Fitting a helical minibinder to ribosome-binding factor A

How does a small protein grip a surface where greasy side chains lie among charged ones? On ribosome-binding factor A from a Dadabacteria bacterium, the site spans a charged helix, the edge of a sheet with its neighboring loop, and a C-terminal helical stretch that mixes leucines and isoleucines with acids. A binder has to cover the nonpolar patches while compensating any polar group it cuts off from water.

The target sequence is: MSHSYKRSARISDLLIKEISEMLVRGKIKDPRVSSASITAVRVTDDMGYAKVFFTSFDERSDTQEMLEGLKNATGYIKSTLSKRLRIKKIPNIEFEYDDLVEKGGRIDELIKDLSDEQA

The starting binder, a helical protein of 94 residues, is: SKKKIRRMIRIFFRMFKAALERADEEEDEEEAEEYLEYFEEFFELNEEKFIKFLGKKSKDAKKFKKLFKAMKNYIFDDDDDGEEIEELIEELLQ

Modelled complex:
Amino acid sequence: MSHSYKRSARISDLLIKEISEMLVRGKIKDPRVSSASITAVRVTDDMGYAKVFFTSFDERSDTQEMLEGLKNATGYIKSTLSKRLRIKKIPNIEFEYDDLVEKGGRIDELIKDLSDEQA
Amino acid sequence: SKKKIRRMIRIFFRMFKAALERADEEEDEEEAEEYLEYFEEFFELNEEKFIKFLGKKSKDAKKFKKLFKAMKNYIFDDDDDGEEIEELIEELLQ
Repeated sequence: MSHSYKRSARISDLLIKEISEMLVRGKIKDPRVSSASITAVRVTDDMGYAKVFFTSFDERSDTQEMLEGLKNATGYIKSTLSKRLRIKKIPNIEFEYDDLVEKGGRIDELIKDLSDEQA
Repeated sequence: SKKKIRRMIRIFFRMFKAALERADEEEDEEEAEEYLEYFEEFFELNEEKFIKFLGKKSKDAKKFKKLFKAMKNYIFDDDDDGEEIEELIEELLQ
């Protein structure tokens, strides 16, 4: 458990950091992803797949268009990761919208309690 | 606008909760702390993007930087009760 989990967590950190940097530095030229933020990455224990969760910090963005932009950029992302990380196998990357940011929960209740009492 | 700031706070809390849940899955306390420190770099990249979006010298950006630091202190300081986080959220959303 600890060896496999630690290695997959380490790969997740590398993917989060590198993909986020590409987005922050504007290296992905597709305008559909300009407001994309990566919220989490889950890598399978065999490191064959990485599920990359994203959201948009601009509420007006079209989520489906952003997903399409990220899918269109996947080849570039994998190529860049391969060059930068010098690891033998880059996990297959699959993007998924993180709707927990919008659905709320305890975090939303905290925000509401502090900001929306007057509504 | 307040909608923009509220969304950025939600995103950071989501990342924060995800990191804590992952750290809780680590049985070794020292490894869990190392994992959270590794995630700190990830949080800093997202903070950088939000600051650029808000305007680096804007009042909102300065307050957001303080909020980010307060969230980090909450993770790493056992005596931190989160009161500063609540105060900074209130200031940002006024």

All structures here, and every verdict on binding, come from computed predictions rather than measurements. Each mutant is compared with the parent, the best design up to that point. Swapped residues always belong to the binder, and the partners they touch belong to the target.

The first mutant changes Ile11 to Pro and ranks far lower. In the parent, this first-helix isoleucine rests against the target's Thr55, Phe57 and Val101. The mutant has no reliable predicted pose, plausibly because proline lacks a backbone NH and distorts the helix at a point of contact.

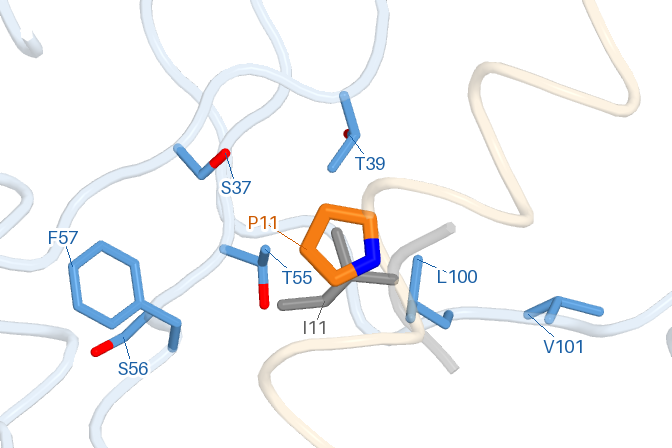
Ile11 to Pro near the target's Thr55, Phe57 and Val101, with the old side chain gray, the new one orange and target residues blue. Only one of the repeated predictions is pictured each time, with dashes for its possible hydrogen bonds; the description keeps to bonds found in a majority of the models.

With Lys4 to Met, the modelled interface improves. The lysine, near the start of the first helix, has no lasting partner. Methionine lies against the target's Phe57 and Asp58, and a backbone hydrogen bond forms with Glu59. A flexible, uncharged side chain probably suits the aromatic ring in this loop. Met4 is carried forward.

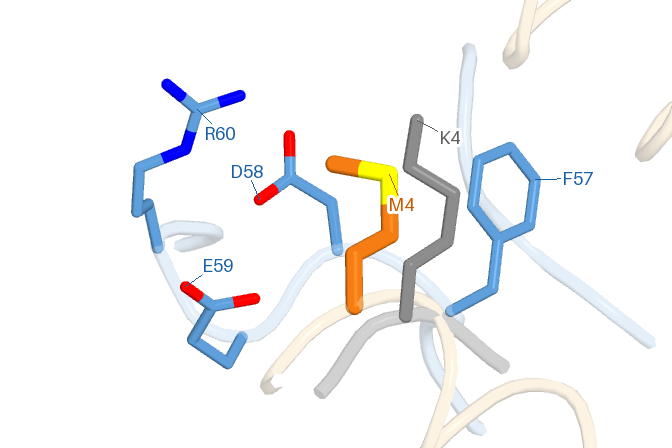
Lys4 to Met beside the target's Phe57, Asp58 and Glu59.

Glu25 to Lys makes no real difference to the ranking. Neither side chain holds a steady contact from this end of the first helix, which may be why a reversal of charge is tolerated. The parent keeps Glu25.

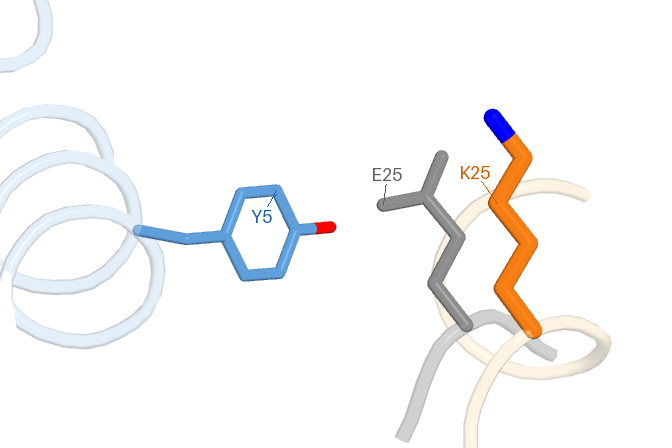
Glu25 to Lys near the target's Tyr5.

Changing Arg22 to Tyr is computed to be unfavorable. The arginine, late in the first helix, forms a salt bridge with the target's Asp13, whereas tyrosine only grazes Tyr5. The binder also shifts, and its Arg10 loses hydrogen bonds to the target backbone at Val101 and Gly105. The charge pair may help hold the whole helix in register.

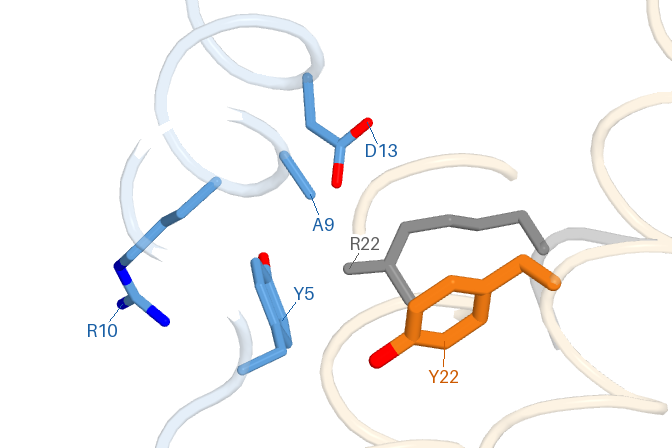
Arg22 to Tyr near the target's Tyr5, Ala9 and Asp13.

A second-helix mutant combines Glu41 to Met, Glu48 to Lys and Phe50 to Gln, and it comes out behind in the prediction. Met41 still touches the target's Lys17 but cannot pair with its charge. Lys48 gives up the salt bridge to Arg25, and Gln50 lets go of Phe57. The binder's Met4 also loses its loop contacts, so the cost cannot be assigned to one swap.

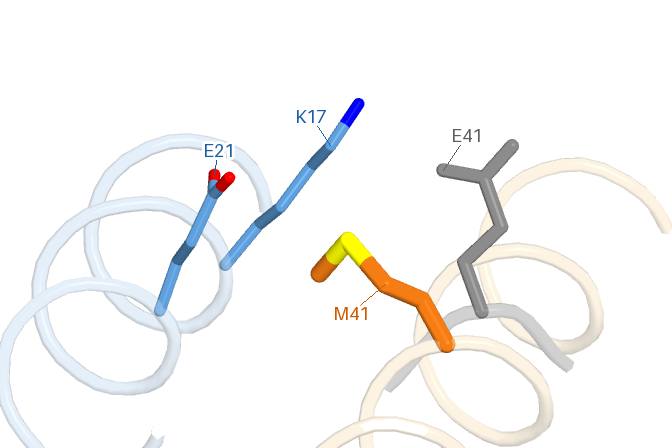
Glu41 to Met beside the target's Lys17 and Glu21.

Met4 to Val, Arg7 to Tyr and Glu21 to Arg together are predicted to bind much worse. Arg7, in the first helix, hydrogen bonds to the target's Tyr97 and Ser56 backbone and pairs with Glu102. Tyrosine replaces that network with packing on Val101, while the short Val4 hardly reaches Phe57. Removing Glu21 from beside the target's like-charged Glu117 evidently does not make up the difference.

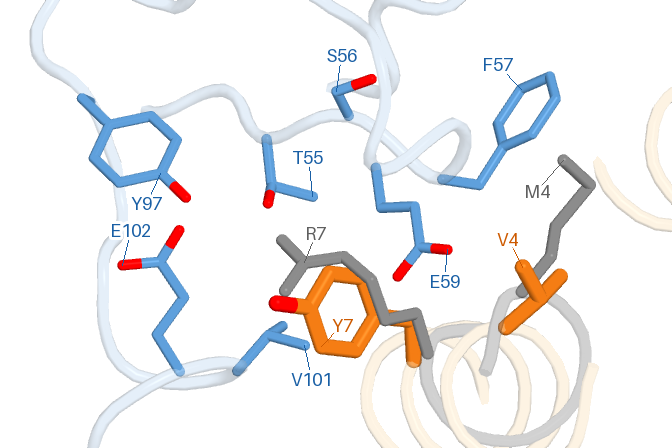
Arg7 to Tyr and Met4 to Val near the target's Ser56, Phe57, Tyr97 and Glu102.

The combination of Lys3 to Arg, Leu20 to Ala and Lys49 to Leu ranks level with the parent. In the first helix, Arg3 adds a salt bridge to the target's Glu59, while Ala20 no longer reaches Leu114. In the second, Leu49 retains the lysine's packing on Val24 and Phe57 but drops a hydrogen bond to the Ser34 backbone. Gains and losses may cancel, and none of the swaps is kept.

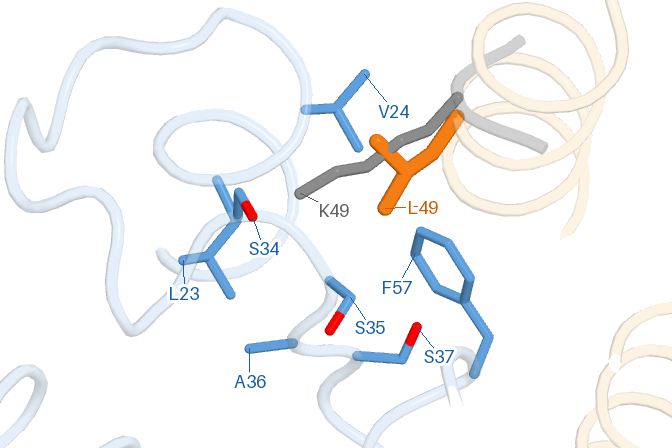
Lys49 to Leu near the target's Val24, Ser34 and Phe57.

Another mutant joins Tyr38 to Asp, Asn46 to Tyr and Lys49 to Leu, all in the second helix, and the modelled interface improves. Asn46 only brushes the target's Ser37. Tyrosine fills the space among Ser20, Val24 and Ser37 and hydrogen bonds to Ser20 and the Ile38 backbone. Leu49 again covers Val24 and Phe57, and position 38 makes little contact before or after. Tyr46 is the likeliest contributor, although it is not tested alone. All three swaps enter the parent.

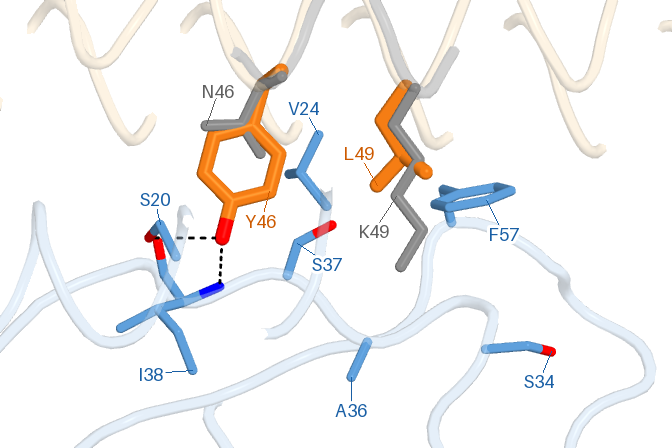
Lys49 to Leu and Asn46 to Tyr among the target's Ser20, Val24, Ser37, Ile38 and Phe57.

Phe42 to Val leaves the prediction essentially unchanged. The ring, midway along the second helix, lies on the target's Ile16, Lys17 and Ser20, and valine retains only Lys17. The extra aromatic surface seems dispensable here, though the parent stays as it is.

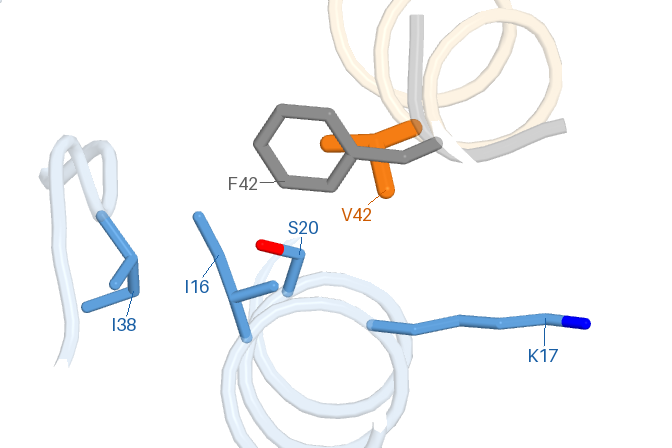
Phe42 to Val facing the target's Ile16, Lys17 and Ser20.

The modelled interface deteriorates with Phe13 to Met, Glu48 to Gln and Tyr74 to Ala. Phe13 in the first helix and Tyr74 in the third both cover the target's C-terminal helix, the former at Leu110, Ile111 and Leu114, the latter at Leu114, Ser115 and Gln118. Methionine scarcely touches Ile111, and alanine has no steady partner. Neutral Gln48 also forfeits the salt bridge with Arg25, so lost packing and lost charge pairing could both matter.

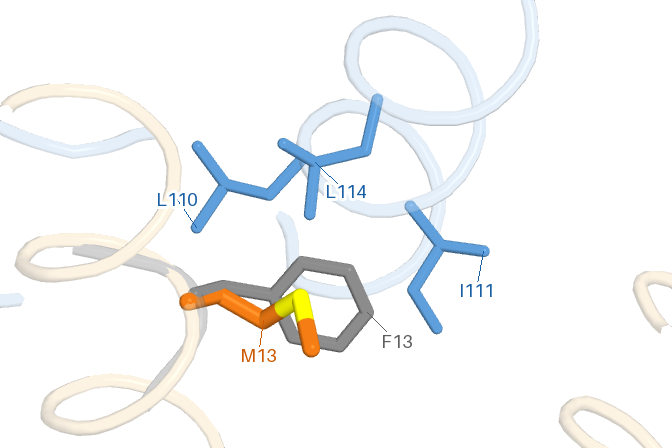
Phe13 to Met against the target's Leu110, Ile111 and Leu114.

A mutant carrying Ser1 to Leu, Glu26 to Val and Asp38 to Val falls far behind in the prediction. The original residues, at the N-terminus, in a loop and in the second helix, make only glancing contact with the target's Glu59, Lys6 and Lys17, respectively. Their replacements gain almost nothing. The contacts do not explain so large a drop, though removing two acids near lysines could weaken longer-range attraction.

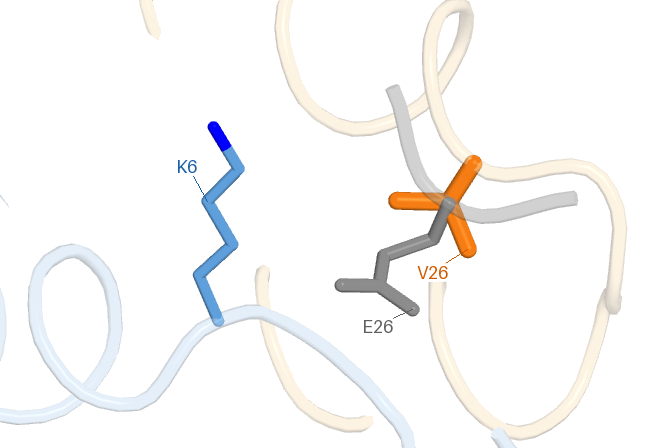
Glu26 to Val near the target's Lys6.

Phe13 to Tyr, Tyr46 to Gln and Phe50 to Trp, made together, rank lower. Tyr13 holds on to the target's Leu110 but loses Ile111 and Leu114, perhaps because a hydroxyl fits that nonpolar patch poorly. Gln46 hydrogen bonds to Ser20 and Ser37 without the packing the ring supplies. Trp50 stays on Phe57 and adds a hydrogen bond to Ser37, but its own effect cannot be separated from the others.

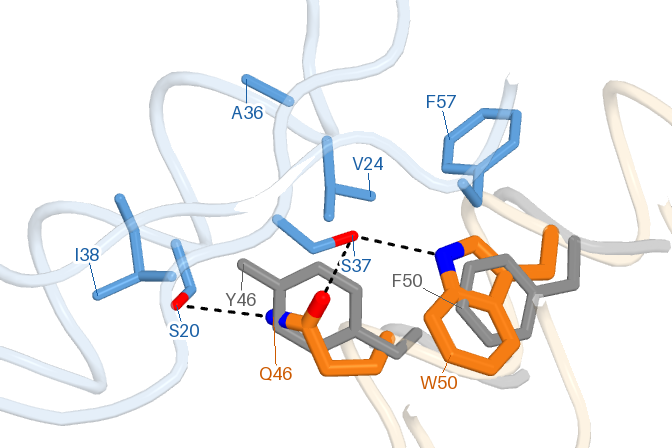
Tyr46 to Gln and Phe50 to Trp near the target's Ser20, Val24, Ser37 and Phe57.

The set Arg7 to Tyr, Phe13 to Gly and Tyr35 to Gln is computed to be strongly unfavorable. Tyr7 preserves packing on the target's Phe57, Glu59 and Val101 but not the hydrogen bond to the Ser56 backbone. Glycine strips away most of the contact with the C-terminal helix and may also loosen the binder's own helix. Gln35, in the second helix, no longer rests on Asp13.

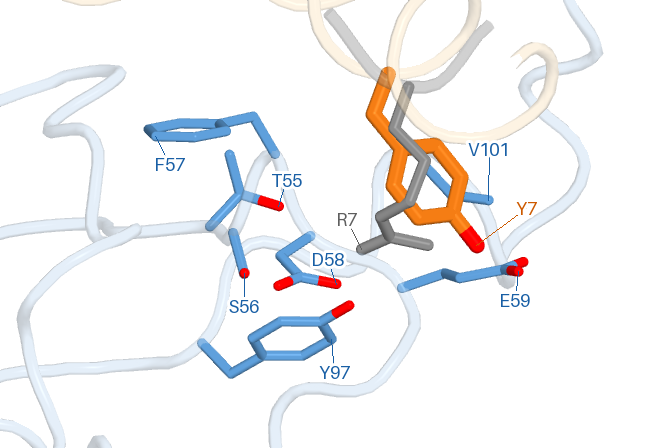
Arg7 to Tyr beside the target's Ser56, Phe57, Glu59 and Val101.

With Phe42 to Lys, Glu48 to Gln and Phe53 to Ser, the binder is predicted to bind worse. Lys42 touches only the target's Ile16, Gln48 again loses Arg25, and Ser53 still meets Phe57 but has less surface to offer. Since valine is tolerated at 42, losing that ring is an unlikely explanation by itself. A positive charge near the target's Lys17, or either of the other swaps, could be responsible.

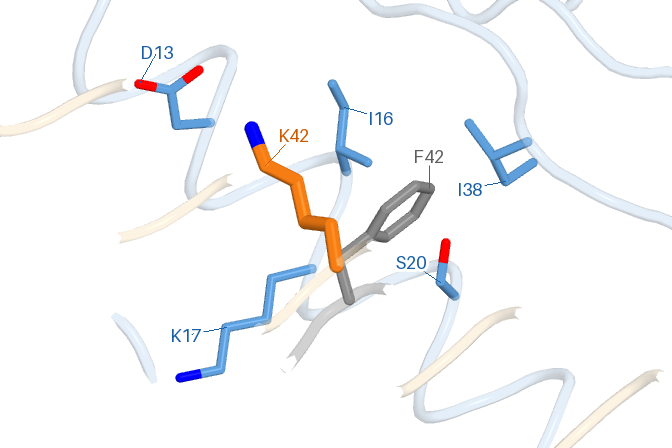
Phe42 to Lys near the target's Asp13, Ile16 and Lys17.

Trimming Ile89 to Val has no appreciable effect on the ranking. This fourth-helix residue touches the target's Ile107 and Ile111, and valine keeps Ile111. The edge of this patch apparently tolerates one carbon less. Ile89 remains in the parent.

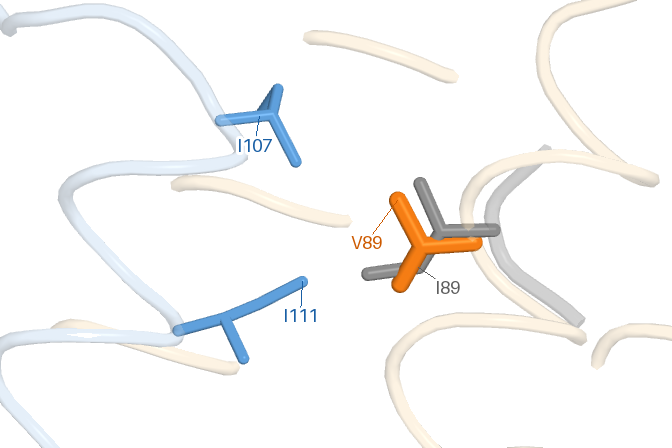
Ile89 to Val beside the target's Ile107 and Ile111.

Ile11 to Leu comes out behind in the prediction. Isoleucine packs against the target's Ser37, Thr55 and Phe57, while leucine keeps Ser37 and trades the other two for Val101. The side chains are isomers and leucine is comfortable in helices, so the position of the branch probably matters to the fit.

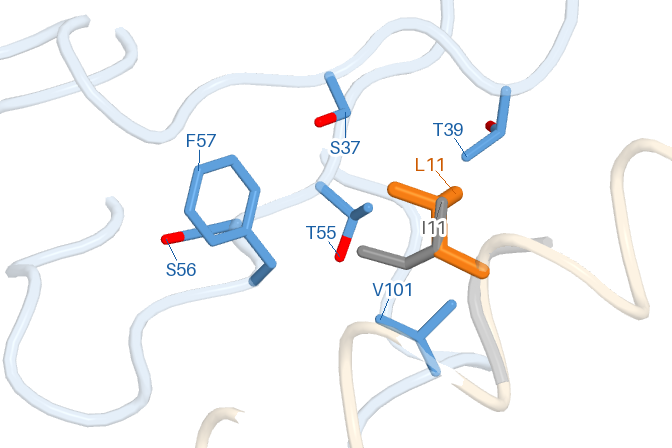
Ile11 to Leu among the target's Ser37, Thr55, Phe57 and Val101.

Arg6 to Gln, Arg22 to Gln and Phe50 to His together rank far lower. In the parent, these residues lie on the target's Ile107, pair with Asp13 and cover Phe57, respectively. The mutant cannot be placed with confidence, so its new contacts are unknown. Weakening widely spaced footholds at once is a possible cause.

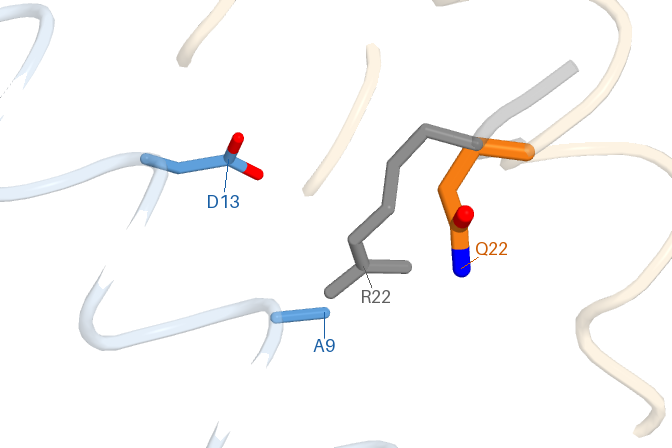
Arg22 to Gln near the target's Ala9 and Asp13.

Reworking the second helix with Tyr35 to Ala, Phe39 to Tyr and Phe42 to Val is computed to be favorable. Ala35 largely withdraws from the target's Asp13. Tyr39 lightly touches Asp13 and Ile16, where phenylalanine has no steady contact, and Val42 lies on Ile16 and Lys17. Elsewhere, the binder's Glu34 pairs with the target's Arg10, and its Arg7 hydrogen bonds to Thr55. Val42 alone is neutral, so the gain presumably involves the other swaps, perhaps by letting the helix settle more closely. All three are kept.

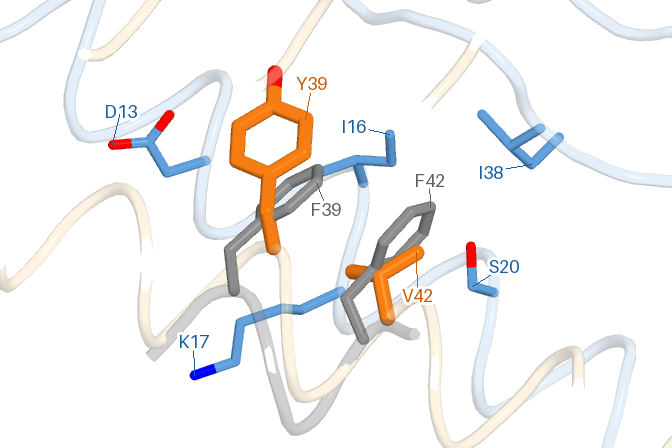
Phe42 to Val and Phe39 to Tyr facing the target's Asp13, Ile16 and Lys17.

Phe50 to Tyr is predicted to bind better and is carried forward. The ring stays on the target's Phe57, and the added hydroxyl hydrogen bonds to Ser37, although a few first-helix contacts fade. Keeping the packing while supplying a polar partner is the likely benefit. Tryptophan makes the same contacts in a lower-ranked mutant, but there it comes with two other swaps.

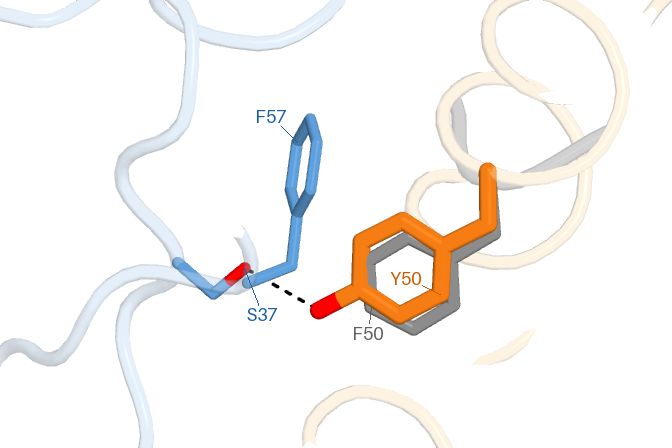
Phe50 to Tyr beside the target's Ser37 and Phe57.

This is the best design overall. It ranks far above the start and has a confidently predicted interface, carrying Met4, Ala35, Asp38, Tyr39, Val42, Tyr46, Leu49 and Tyr50 as its changes.

Its sequence is: SKKMIRRMIRIFFRMFKAALERADEEEDEEEAEEALEDYEEVFELYEELYIKFLGKKSKDAKKFKKLFKAMKNYIFDDDDDGEEIEELIEELLQ

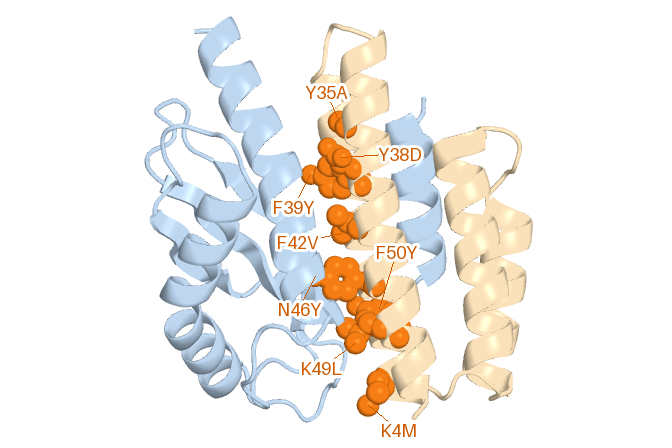
The final complex, with the target pale blue, the binder pale orange and the side chains that differ from the start shown as orange spheres.

For this target, the predictions favor surrounding Phe57 with nonpolar surface from the binder's Met4, Ile11, Leu49, Tyr50 and Phe53. Single swaps support methionine over lysine at 4, isoleucine over leucine or proline at 11, and tyrosine over phenylalanine at 50. Near the target's Ser20 and Ser37, tyrosines at 46 and 50 offer both packing and hydrogen bonds. The binder's Phe13 and Tyr74 cover the C-terminal helix, though the evidence for them comes from combined swaps.

The predictions also favor matched charges around these patches. Arginine at binder position 22 pairs with the target's Asp13 and, on less direct evidence, arginine belongs at 7 and acids at 38, 41 and 48, facing the target's Arg10, Lys17 and Arg25. Valine is enough at 42 and 89, and position 25 tolerates either charge. The swaps to avoid are those that break the first helix, shrink the side chains over the target's leucines, or give up a salt bridge without a new contact in return.